Client: How does a small helical protein cover a long, largely hydrophobic surface with polar and charged groups around its edges? That is the problem posed by this site on a DUF3077 domain-containing protein from Pseudomonas soli.

The target sequence: MTKGLPDPPHSPCCATYTFGTCNNHHAPIFTVRPGVFAEDALVHAIQLVQQVYQATTLSREEVQGDARRMLGGAQLSLEMIEALLNKVLDGLVLLPTNPPAPDRPGRLEKPIRREDFS

The starting minibinder, 84 residues long: SDEEAEEIREVFQEFMQVLLEFIRSIIESTGVPNEELEALVDFLLDDDNGEGFFEFAVDNGDDVDAEDVLEALFEIIEEEQASS

This is the structural model for those sequences.
């Protein structure tokens, strides 16, 4: 019976996957240690992203012009990465255990499109 | 300075790639949460799409919520999957 505890992950990803290739410019330089649960790895990644976000907030106060705008873009990117990490984490703990949150269908009158990215 | 901006761009683009590869490795190993999320990660790992996203983020970062951007990206991915 698996009631009471989540199944221990026999996840091969923590033993078999590496990352950090810089889009295939070099061999992977990172791995998750075997035996680390995917949920735990995700939680720690979220915490690190939040720390980097806070550092970028402080750094923005010290720069101007294009560098400041680049840090702003980095902050949006970090927010999106955090949302992606949370989506993966939510999928691991099975379907919605979150209370219903107010939906925000977006403030944009028109959807963001692929051409907005180029 | 132009040098500072370029260094910031390079650092964060590489950082984003590392994080996206990490996310992808978890998705591939666990099979969760779904094909749509994996497709989005692959979309952002593409060189042109990743660069385009970062430029969008630089131009619009204070004016949009990340959740709205994420939903828009999922819609783009759904449209591309439906047409293939």
């Amino acid at each position: 019976m698996t009631k009471g505890l989540p199944d221990p992950p026999h996840s091969p990803c923590c033993a078999t996957y590496t990352f950090g290739t810089c889009n295939n410019h070099h061999a992977p330089i990172f791995t998750v240690r075997p035996g680390v649960f995917a949920e735990d790895a995700l939680v720690h990644a979220i915490q690190l992203v939040q720390q980097v976000y806070q550092a970028t907030t402080l750094s923005r106060e010290e720069v101007q012009g294009d560098a400041r705008r680049m840090l702003g873009g980095a902050q949006l990117s970090l927010e999106m990465i955090e949302a992606l990490l949370n989506k993966v984490l939510d999928g691991l703990v099975l379907l919605p255990t979150n209370p219903p949150a107010p939906d925000r269908p977006g403030r944009l009158e028109k959807p963001i499109r692929r051409e907005d990215f180029s | 300075s132009d040098e500072e901006a370029e260094e910031i761009r390079e650092v964060f683009q590489e950082f984003m790639q590392v994080l996206l590869e990490f996310i992808r490795s978890i998705i591939e190993s666990t099979g969760v949460p779904n094909e749509e999320l994996e497709a989005l990660v692959d979309f952002l790992l593409d060189d042109d799409n990743g660069e385009g996203f970062f430029e969008f983020a630089v131009d619009n970062g204070d004016d949009v919520d990340a959740e709205d951007v994420l939903e828009a990206l999922f819609e783009i991915i759904e449209e591309e999957q439906a047409s293939s």

Consultant: The binder has four helices, the first running along the target's nonpolar helical surface toward a loop. Every structure and binding effect here is computed by a predictive model rather than measured. Substitutions are always in the binder, and each variant is compared with the template, the best design so far.

Client: Take Gln17→Arg + Phe56→Glu + Asp65→Ser. Gln17 grazes target Cys22 and Asn23, Phe56 meets target Ile112, Asp116 and Phe117, and Asp65 brushes target Leu76.

Consultant: Predicted binding is about the same, so the template stays. Arg17 rests against target Asn23, while Glu56 makes no lasting contact, suggesting that the ring's hold on the target's tail is dispensable.

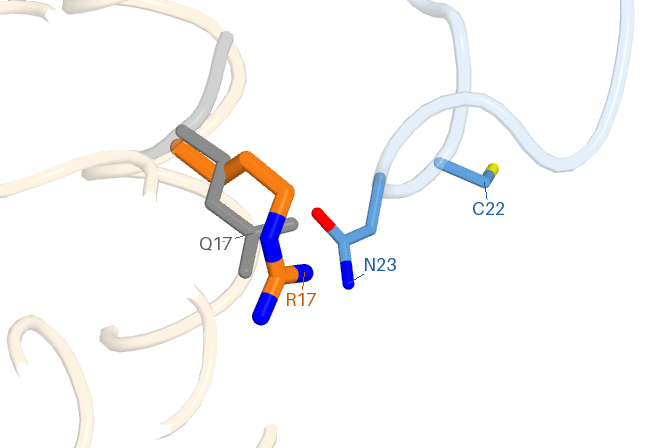
Gln17→Arg beside target Cys22 and Asn23, with the old side chain gray, the new one orange and target residues blue. Dashes in these pictures mark polar contacts in a single prediction; only those that persist from model to model count as bonds in the text.

Client: What about Glu3→Ser + Phe22→Leu? Glu3 is off the interface; Phe22, in the first helix, sits among target Phe19, Val32, Ala41, Ala45 and Leu85.

Consultant: The modelled interface scarcely changes in quality. Leu22 keeps only target Phe19, so the lost contacts would suggest a cost that does not appear.

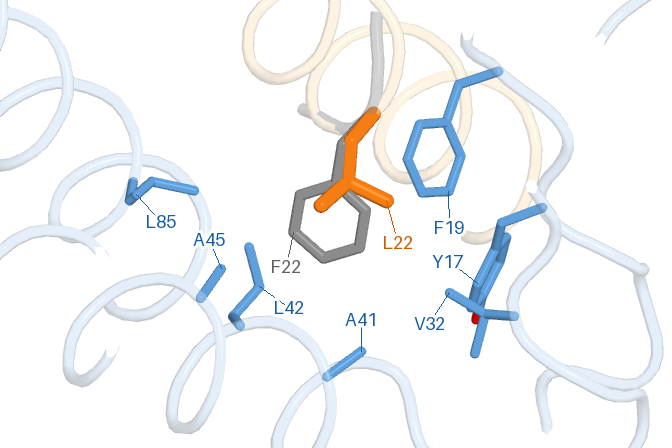
Phe22→Leu among target Phe19, Val32, Ala41, Ala45 and Leu85.

Client: And Arg9→Glu + Glu75→Lys? Arg9 lies against target Met70, and Glu75 has no regular target partner.

Consultant: No real shift in binding is predicted. Glu9 only skims target Met70 and Lys75 stays clear, so neither charge seems important.

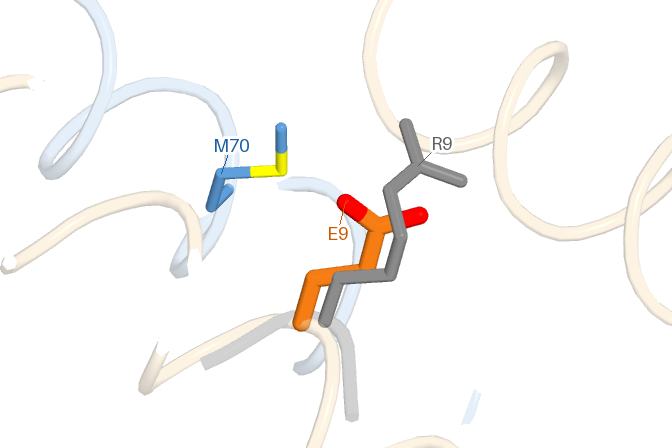
Arg9→Glu next to target Met70.

Client: Consider Phe15→Tyr + Leu20→Lys. In the first helix, Phe15 touches target Val52 and Leu78, and Leu20 touches target Ile81.

Consultant: This is expected to be a much weaker binder and is set aside. Tyr15 keeps both partners, but Lys20 loses its contact. Burying a hydroxyl or a charge among nonpolar groups is costly, and either could be responsible.

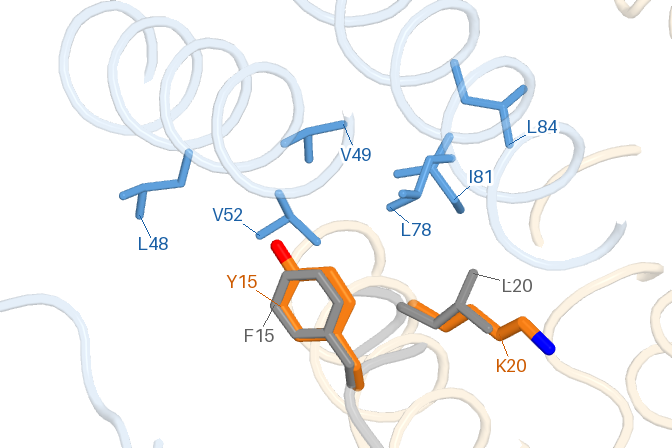
Phe15→Tyr + Leu20→Lys near target Val52, Leu78 and Ile81.

Client: How does Asp65→Thr + Leu70→Phe fare? Asp65, in a loop, brushes target Leu76; Leu70, in the fourth helix, meets target Met80 and Leu84.

Consultant: Expected binding stays level. Phe70 additionally reaches target Ala83 and Lys87, and Thr65 remains marginal. There is apparently room for a ring, but little reward.

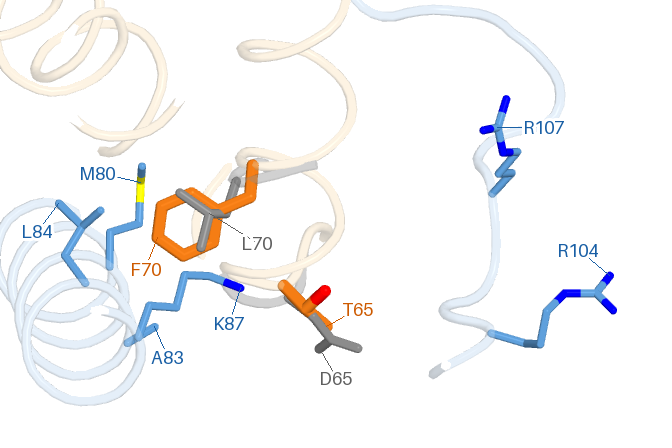
Leu70→Phe + Asp65→Thr, with target Met80, Ala83, Leu84 and Lys87.

Client: Then Glu4→Asp + Phe12→Met + Leu70→Asn? Glu4 grazes target Ala67, Phe12 contacts target Val52, Thr56 and Ala74, and Leu70 covers target Met80 and Leu84.

Consultant: Binding is predicted to hold steady. Met12 lies against target Ala74 and Leu78, plausibly standing in for the ring. Asn70 makes only glancing contact, so position 70 seems tolerant.

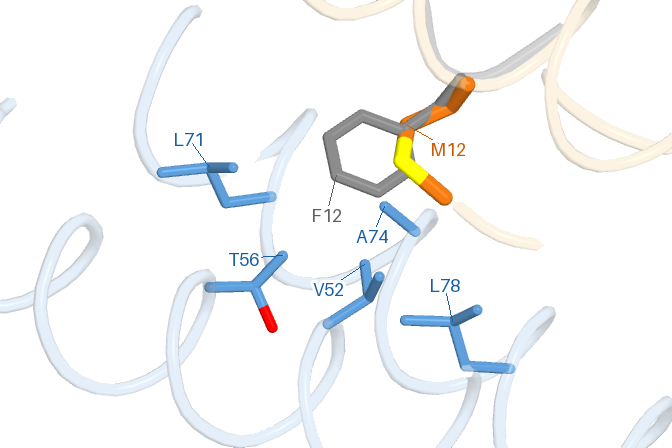
Phe12→Met among target Val52, Thr56, Ala74 and Leu78.

Client: What of Leu19→Val + Phe56→Tyr + Leu70→Phe? Leu19 touches target Val49 and Ile81, Phe56 the target's tail, and Leu70 target Met80 and Leu84.

Consultant: The modelled interface is comparable. Val19 keeps only target Ile81, Tyr56 only target Ile112, and Phe70 adds target Lys87. A shorter hydrophobic residue apparently suffices at 19 in this combination.

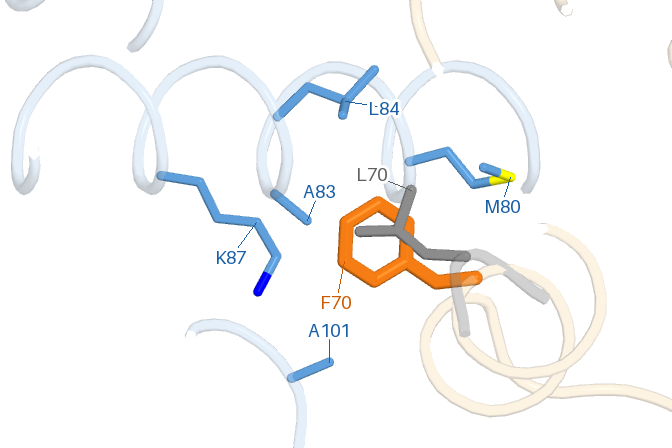
Leu70→Phe beside target Met80, Ala83, Leu84 and Lys87.

Client: Suppose Leu19→Phe + Glu21→Arg. Leu19 meets target Val49 and Ile81. Glu21 touches target Phe19 and hydrogen-bonds to target Thr21 and the backbone of target Gly20 and Thr21.

Consultant: Predicted binding barely moves, and the starting design remains the template. Phe19 of the binder adds target Ala45, while Arg21 trades the hydrogen bonds for contact with target Tyr17. Those bonds may be expendable, or the new packing may compensate.

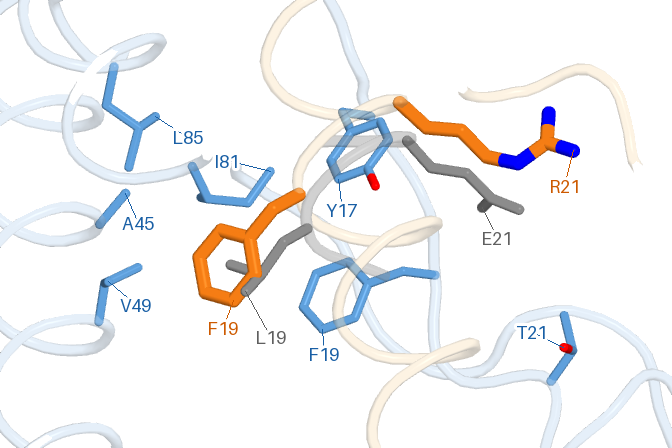
Leu19→Phe + Glu21→Arg with target Tyr17, Phe19, Thr21, Ala45, Val49 and Ile81.

Client: What about Arg9→Lys + Ser29→Glu + Glu80→Leu? Arg9 touches target Met70, Ser29 touches target Tyr17, and Glu80 forms a salt bridge with target Arg114.

Consultant: This is predicted to strengthen binding, and all three substitutions enter the template. Lys9 and Glu29 keep the same partners, while Leu80 gives up the salt bridge. The contacts do not explain the gain, and no single substitution can be credited.

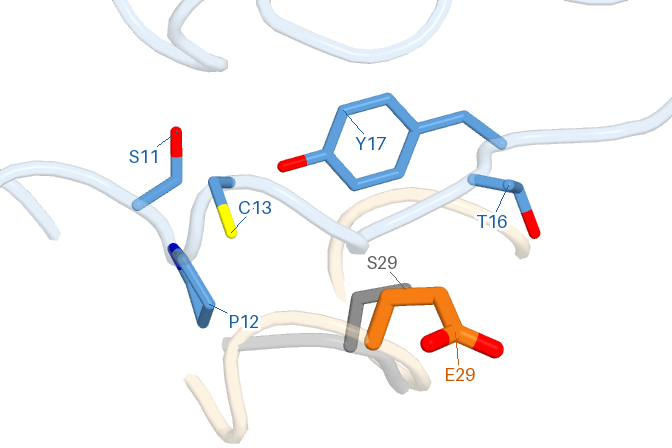
Ser29→Glu near target Pro12, Thr16 and Tyr17.

Client: And Met16→Ile + Ile23→Met, both in the first helix? Met16 contacts target Ser77 and Ile81; Ile23 contacts target Leu84 and Leu85.

Consultant: The modelled interface improves, so both join the template. Ile16 keeps its partners, and Met23 spans target Ile81, Leu84, Leu85 and Val88. A long, flexible side chain may fit this nonpolar stretch better, though Ile16 could also contribute.

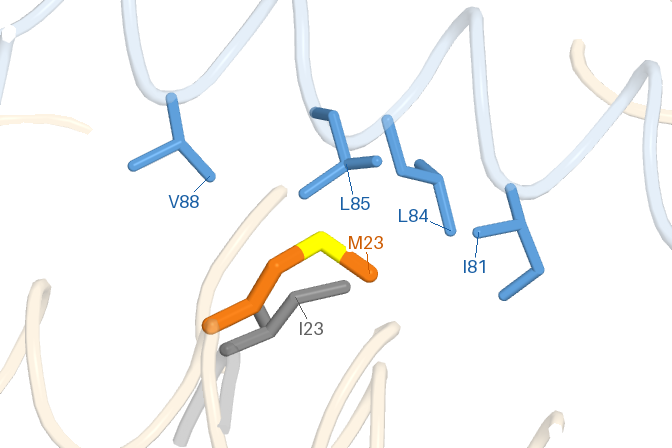
Ile23→Met against target Ile81, Leu84, Leu85 and Val88.

Client: How about Val18→Glu + Leu70→Met? Val18 rests on target Phe19 and Phe30, and Leu70 on target Met80 and Leu84.

Consultant: The pair is predicted to weaken binding and is dropped. Met70 adds target Ala83 and Lys87, but Glu18 leaves the rings and binder Glu21 loses its hydrogen bonds. Since position 70 tolerates other changes, a carboxylate facing aromatic rings is the likelier cause.

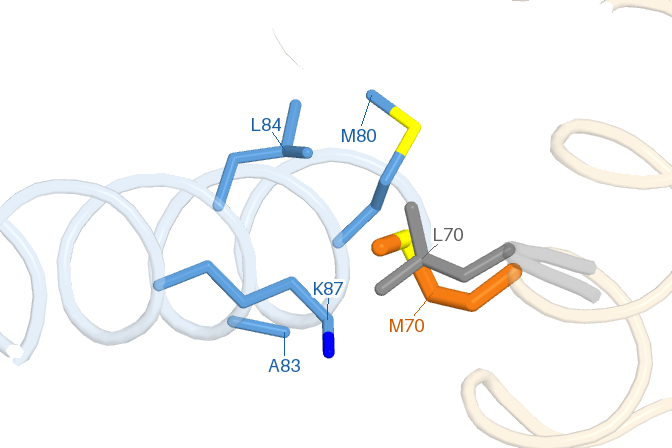
Leu70→Met beside target Met80, Ala83, Leu84 and Lys87.

Client: Take Phe12→Met + Phe74→Arg. Phe12 now touches target Thr56, Leu71 and Ala74; Phe74, in the fourth helix, touches target Lys87.

Consultant: A weaker binder is expected, so the template stands. Met12 meets target Ala74 and Leu78, and Arg74 disengages. Met12 is tolerated in an earlier background, which casts suspicion on replacing a ring with a positive charge near the target's lysine.

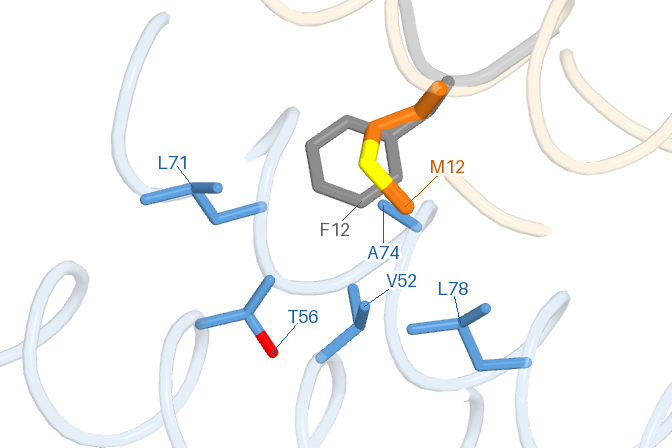
Phe12→Met with target Thr56, Leu71, Ala74 and Leu78.

Client: What happens with Leu20→Ala + Ser25→Tyr? Leu20 contacts target Ile81. Ser25 touches target Tyr17 and hydrogen-bonds to the backbone of target Thr18.

Consultant: The modelled interface deteriorates sharply, and neither is kept. Ala20 no longer reaches the target. Tyr25 touches target Tyr17 and Val32, bonding instead to the backbone of target Cys14. Both variants lacking Leu20 fare badly, which implicates it, although each carries another substitution.

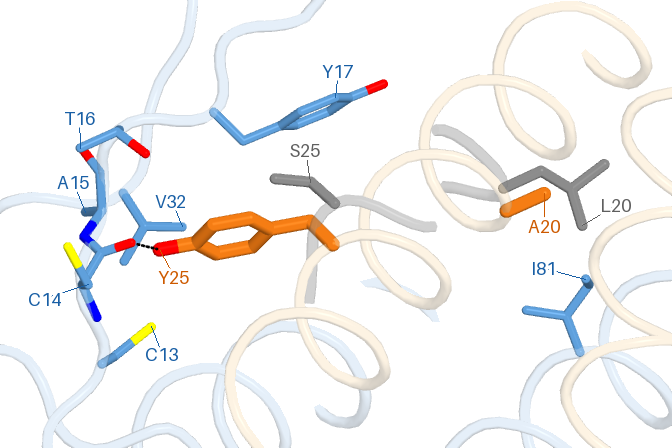
Ser25→Tyr + Leu20→Ala with target Cys14, Tyr17, Val32 and Ile81.

Client: Consider Ile26→Val + Gly61→Asn + Ala66→Lys. Ile26 meets target Tyr17, Ala38 and Leu42, Gly61 grazes target Leu76, and Ala66 touches target Glu79.

Consultant: These are predicted to diminish binding and are left out. Val26 only skims its neighbors. Asn61 hydrogen-bonds to target Arg60, and Lys66 still touches target Glu79. Looser packing from the shorter valine is a plausible cause, though it is not isolated.

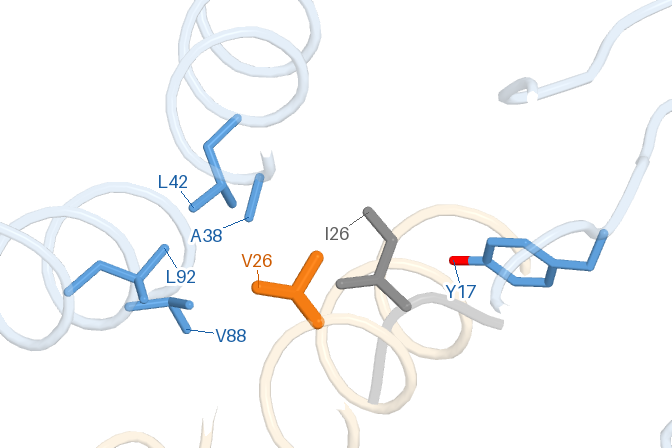
Ile26→Val among target Tyr17, Ala38, Leu42, Val88 and Leu92.

Client: And Phe12→Val + Gly31→Tyr + Val32→Gln? Phe12 contacts target Thr56, Leu71 and Ala74. In the loop after the first helix, Gly31 brushes target Leu95, and Val32 meets target Gly91 and Leu92.

Consultant: Predicted binding weakens, so the template is retained. Val12 keeps only target Ala74, Tyr31 finds no partner, and Gln32 shifts to target Leu95. Reduced hydrophobic coverage could explain it, as could losing a flexible loop glycine.

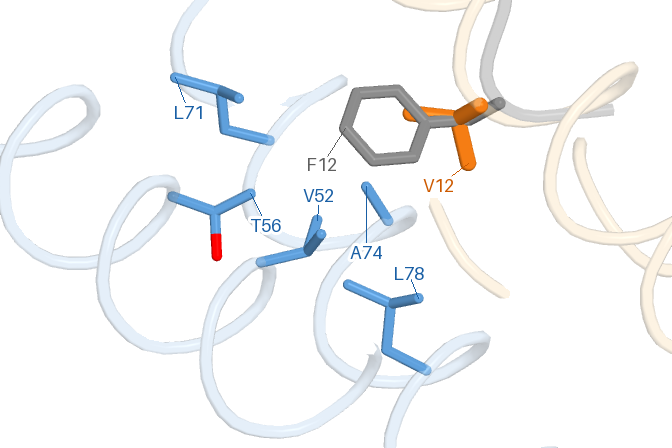
Phe12→Val near target Thr56, Leu71 and Ala74.

Client: What about Ile8→Ala + Asp59→Glu? Ile8, early in the first helix, lies against target Ala67, Met70 and Leu71; Asp59 grazes target Arg69.

Consultant: This variant is expected to be a weaker binder and is discarded. Neither new residue holds a contact, and binder Glu4 and Ala5 also lose theirs. Ile8 probably anchors this end of the helix.

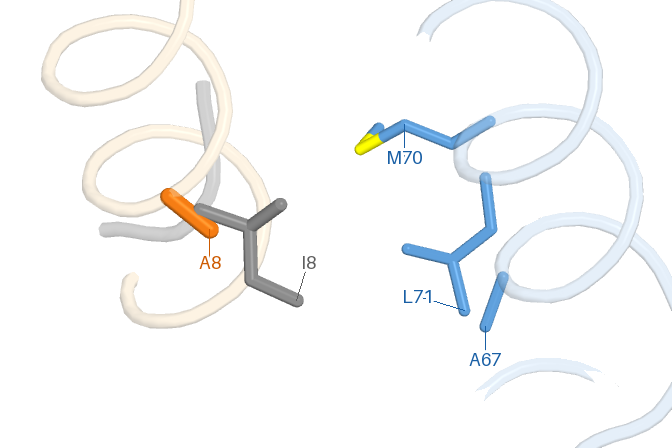
Ile8→Ala beside target Ala67, Met70 and Leu71.

Client: Suppose Phe53→Asp + Asp62→Glu, in the third helix. Phe53 rests on target Ser77 and Met80, and Asp62 forms a salt bridge with target Arg60.

Consultant: The pair is predicted to diminish binding greatly and is rejected. The binder cannot be placed reliably, so its new contacts are unknown. Replacing an interface ring with a charge seems more disruptive than lengthening an acid, but that is inference.

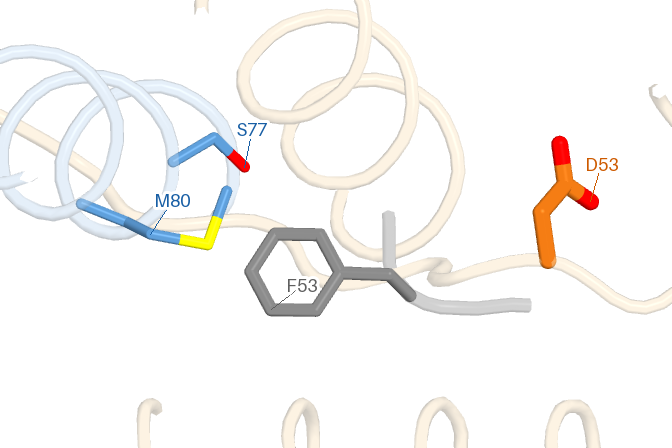
Phe53→Asp near target Ser77 and Met80, with the variant overlaid on the earlier design's pose.

Client: How does Glu4→Leu + Gln17→Arg + Gly61→Asn fare? Glu4 touches target Ala67, while Gln17 and Gly61 just brush target Asn23 and Leu76, respectively.

Consultant: Expected binding is essentially unchanged, as is the template. Leu4 keeps its partner, Arg17 hydrogen-bonds to target Asn23, and Asn61 to target Arg60. Such bonds may only replace bonds to water. Asn61's tolerance here also points toward Val26 or Lys66 in the earlier decline.

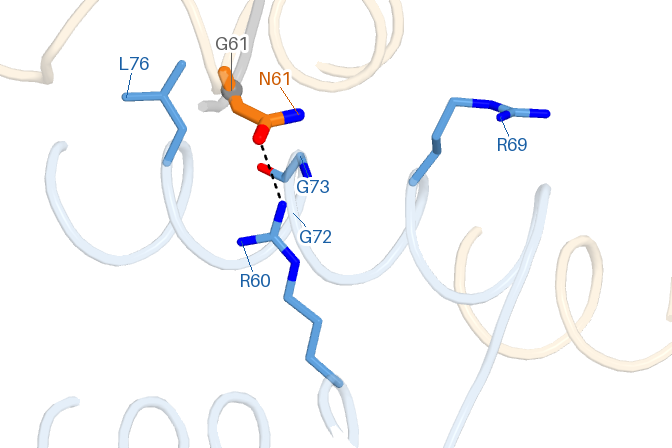
Gly61→Asn with target Arg60, Gly72, Gly73 and Leu76.

Client: And Glu14→Gly + Leu40→Ile + Gly61→Ser? Glu14 is off the interface, Leu40 in the second helix grazes target Leu84, and Gly61 grazes target Leu76.

Consultant: The modelled interface is on a par with the template, which stays. Ile40 and Ser61 settle more closely against the same partners, apparently adding too little to matter.

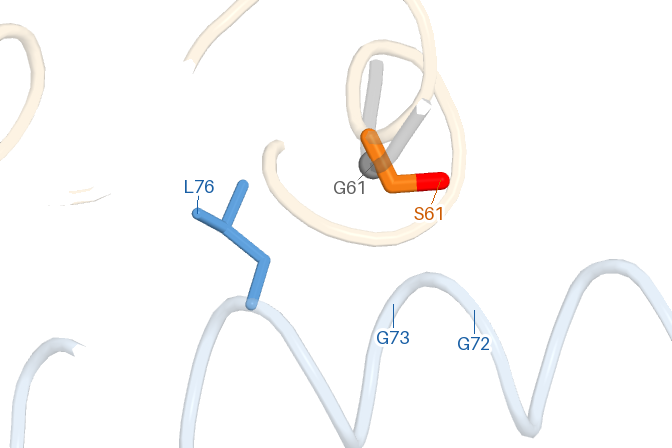
Gly61→Ser beside target Gly72, Gly73 and Leu76.

Client: Which design is best overall?

Consultant: The one carrying Arg9→Lys + Met16→Ile + Ile23→Met + Ser29→Glu + Glu80→Leu. It is predicted to bind far better than the starting design, with a confidently modelled interface.

Its sequence: SDEEAEEIKEVFQEFIQVLLEFMRSIIEETGVPNEELEALVDFLLDDDNGEGFFEFAVDNGDDVDAEDVLEALFEIIEELQASS

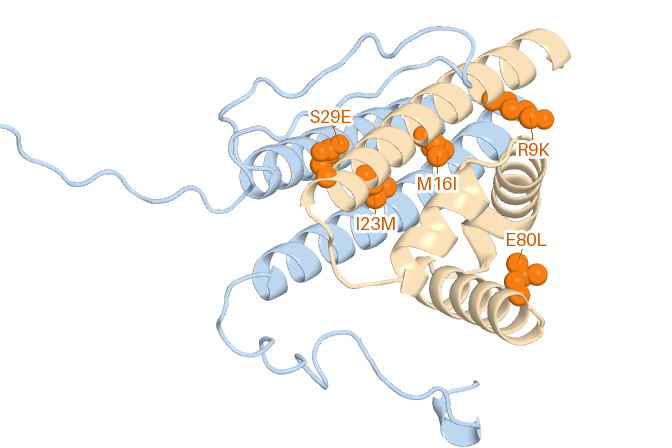
The final complex, with the target pale blue, the binder pale orange and side chains that differ from the start as orange spheres.

Client: So what does this target want from a binder?

Consultant: The predictions favor a continuous hydrophobic face along the binder's first helix: Ile8 against target Met70 and Leu71, large nonpolar residues at 12 and 15, Val18 against the target's aromatic loop, Leu20 on target Ile81, and Ile26 by target Leu42. They also favor Ile16 together with Met23 along the target helix bearing Ile81 and Leu85, and keeping the rings of binder Phe53 and Phe74 against target Met80 and Lys87. These assignments remain inferences, because substitutions come in groups.

Binder positions 19 and 22 accept other hydrophobic sizes, and 56 and 70 even accept polar residues. Extra hydrogen bonds at the rim bring no predicted gain. The predictions disfavor putting charges on the nonpolar face or trimming its anchors to alanine.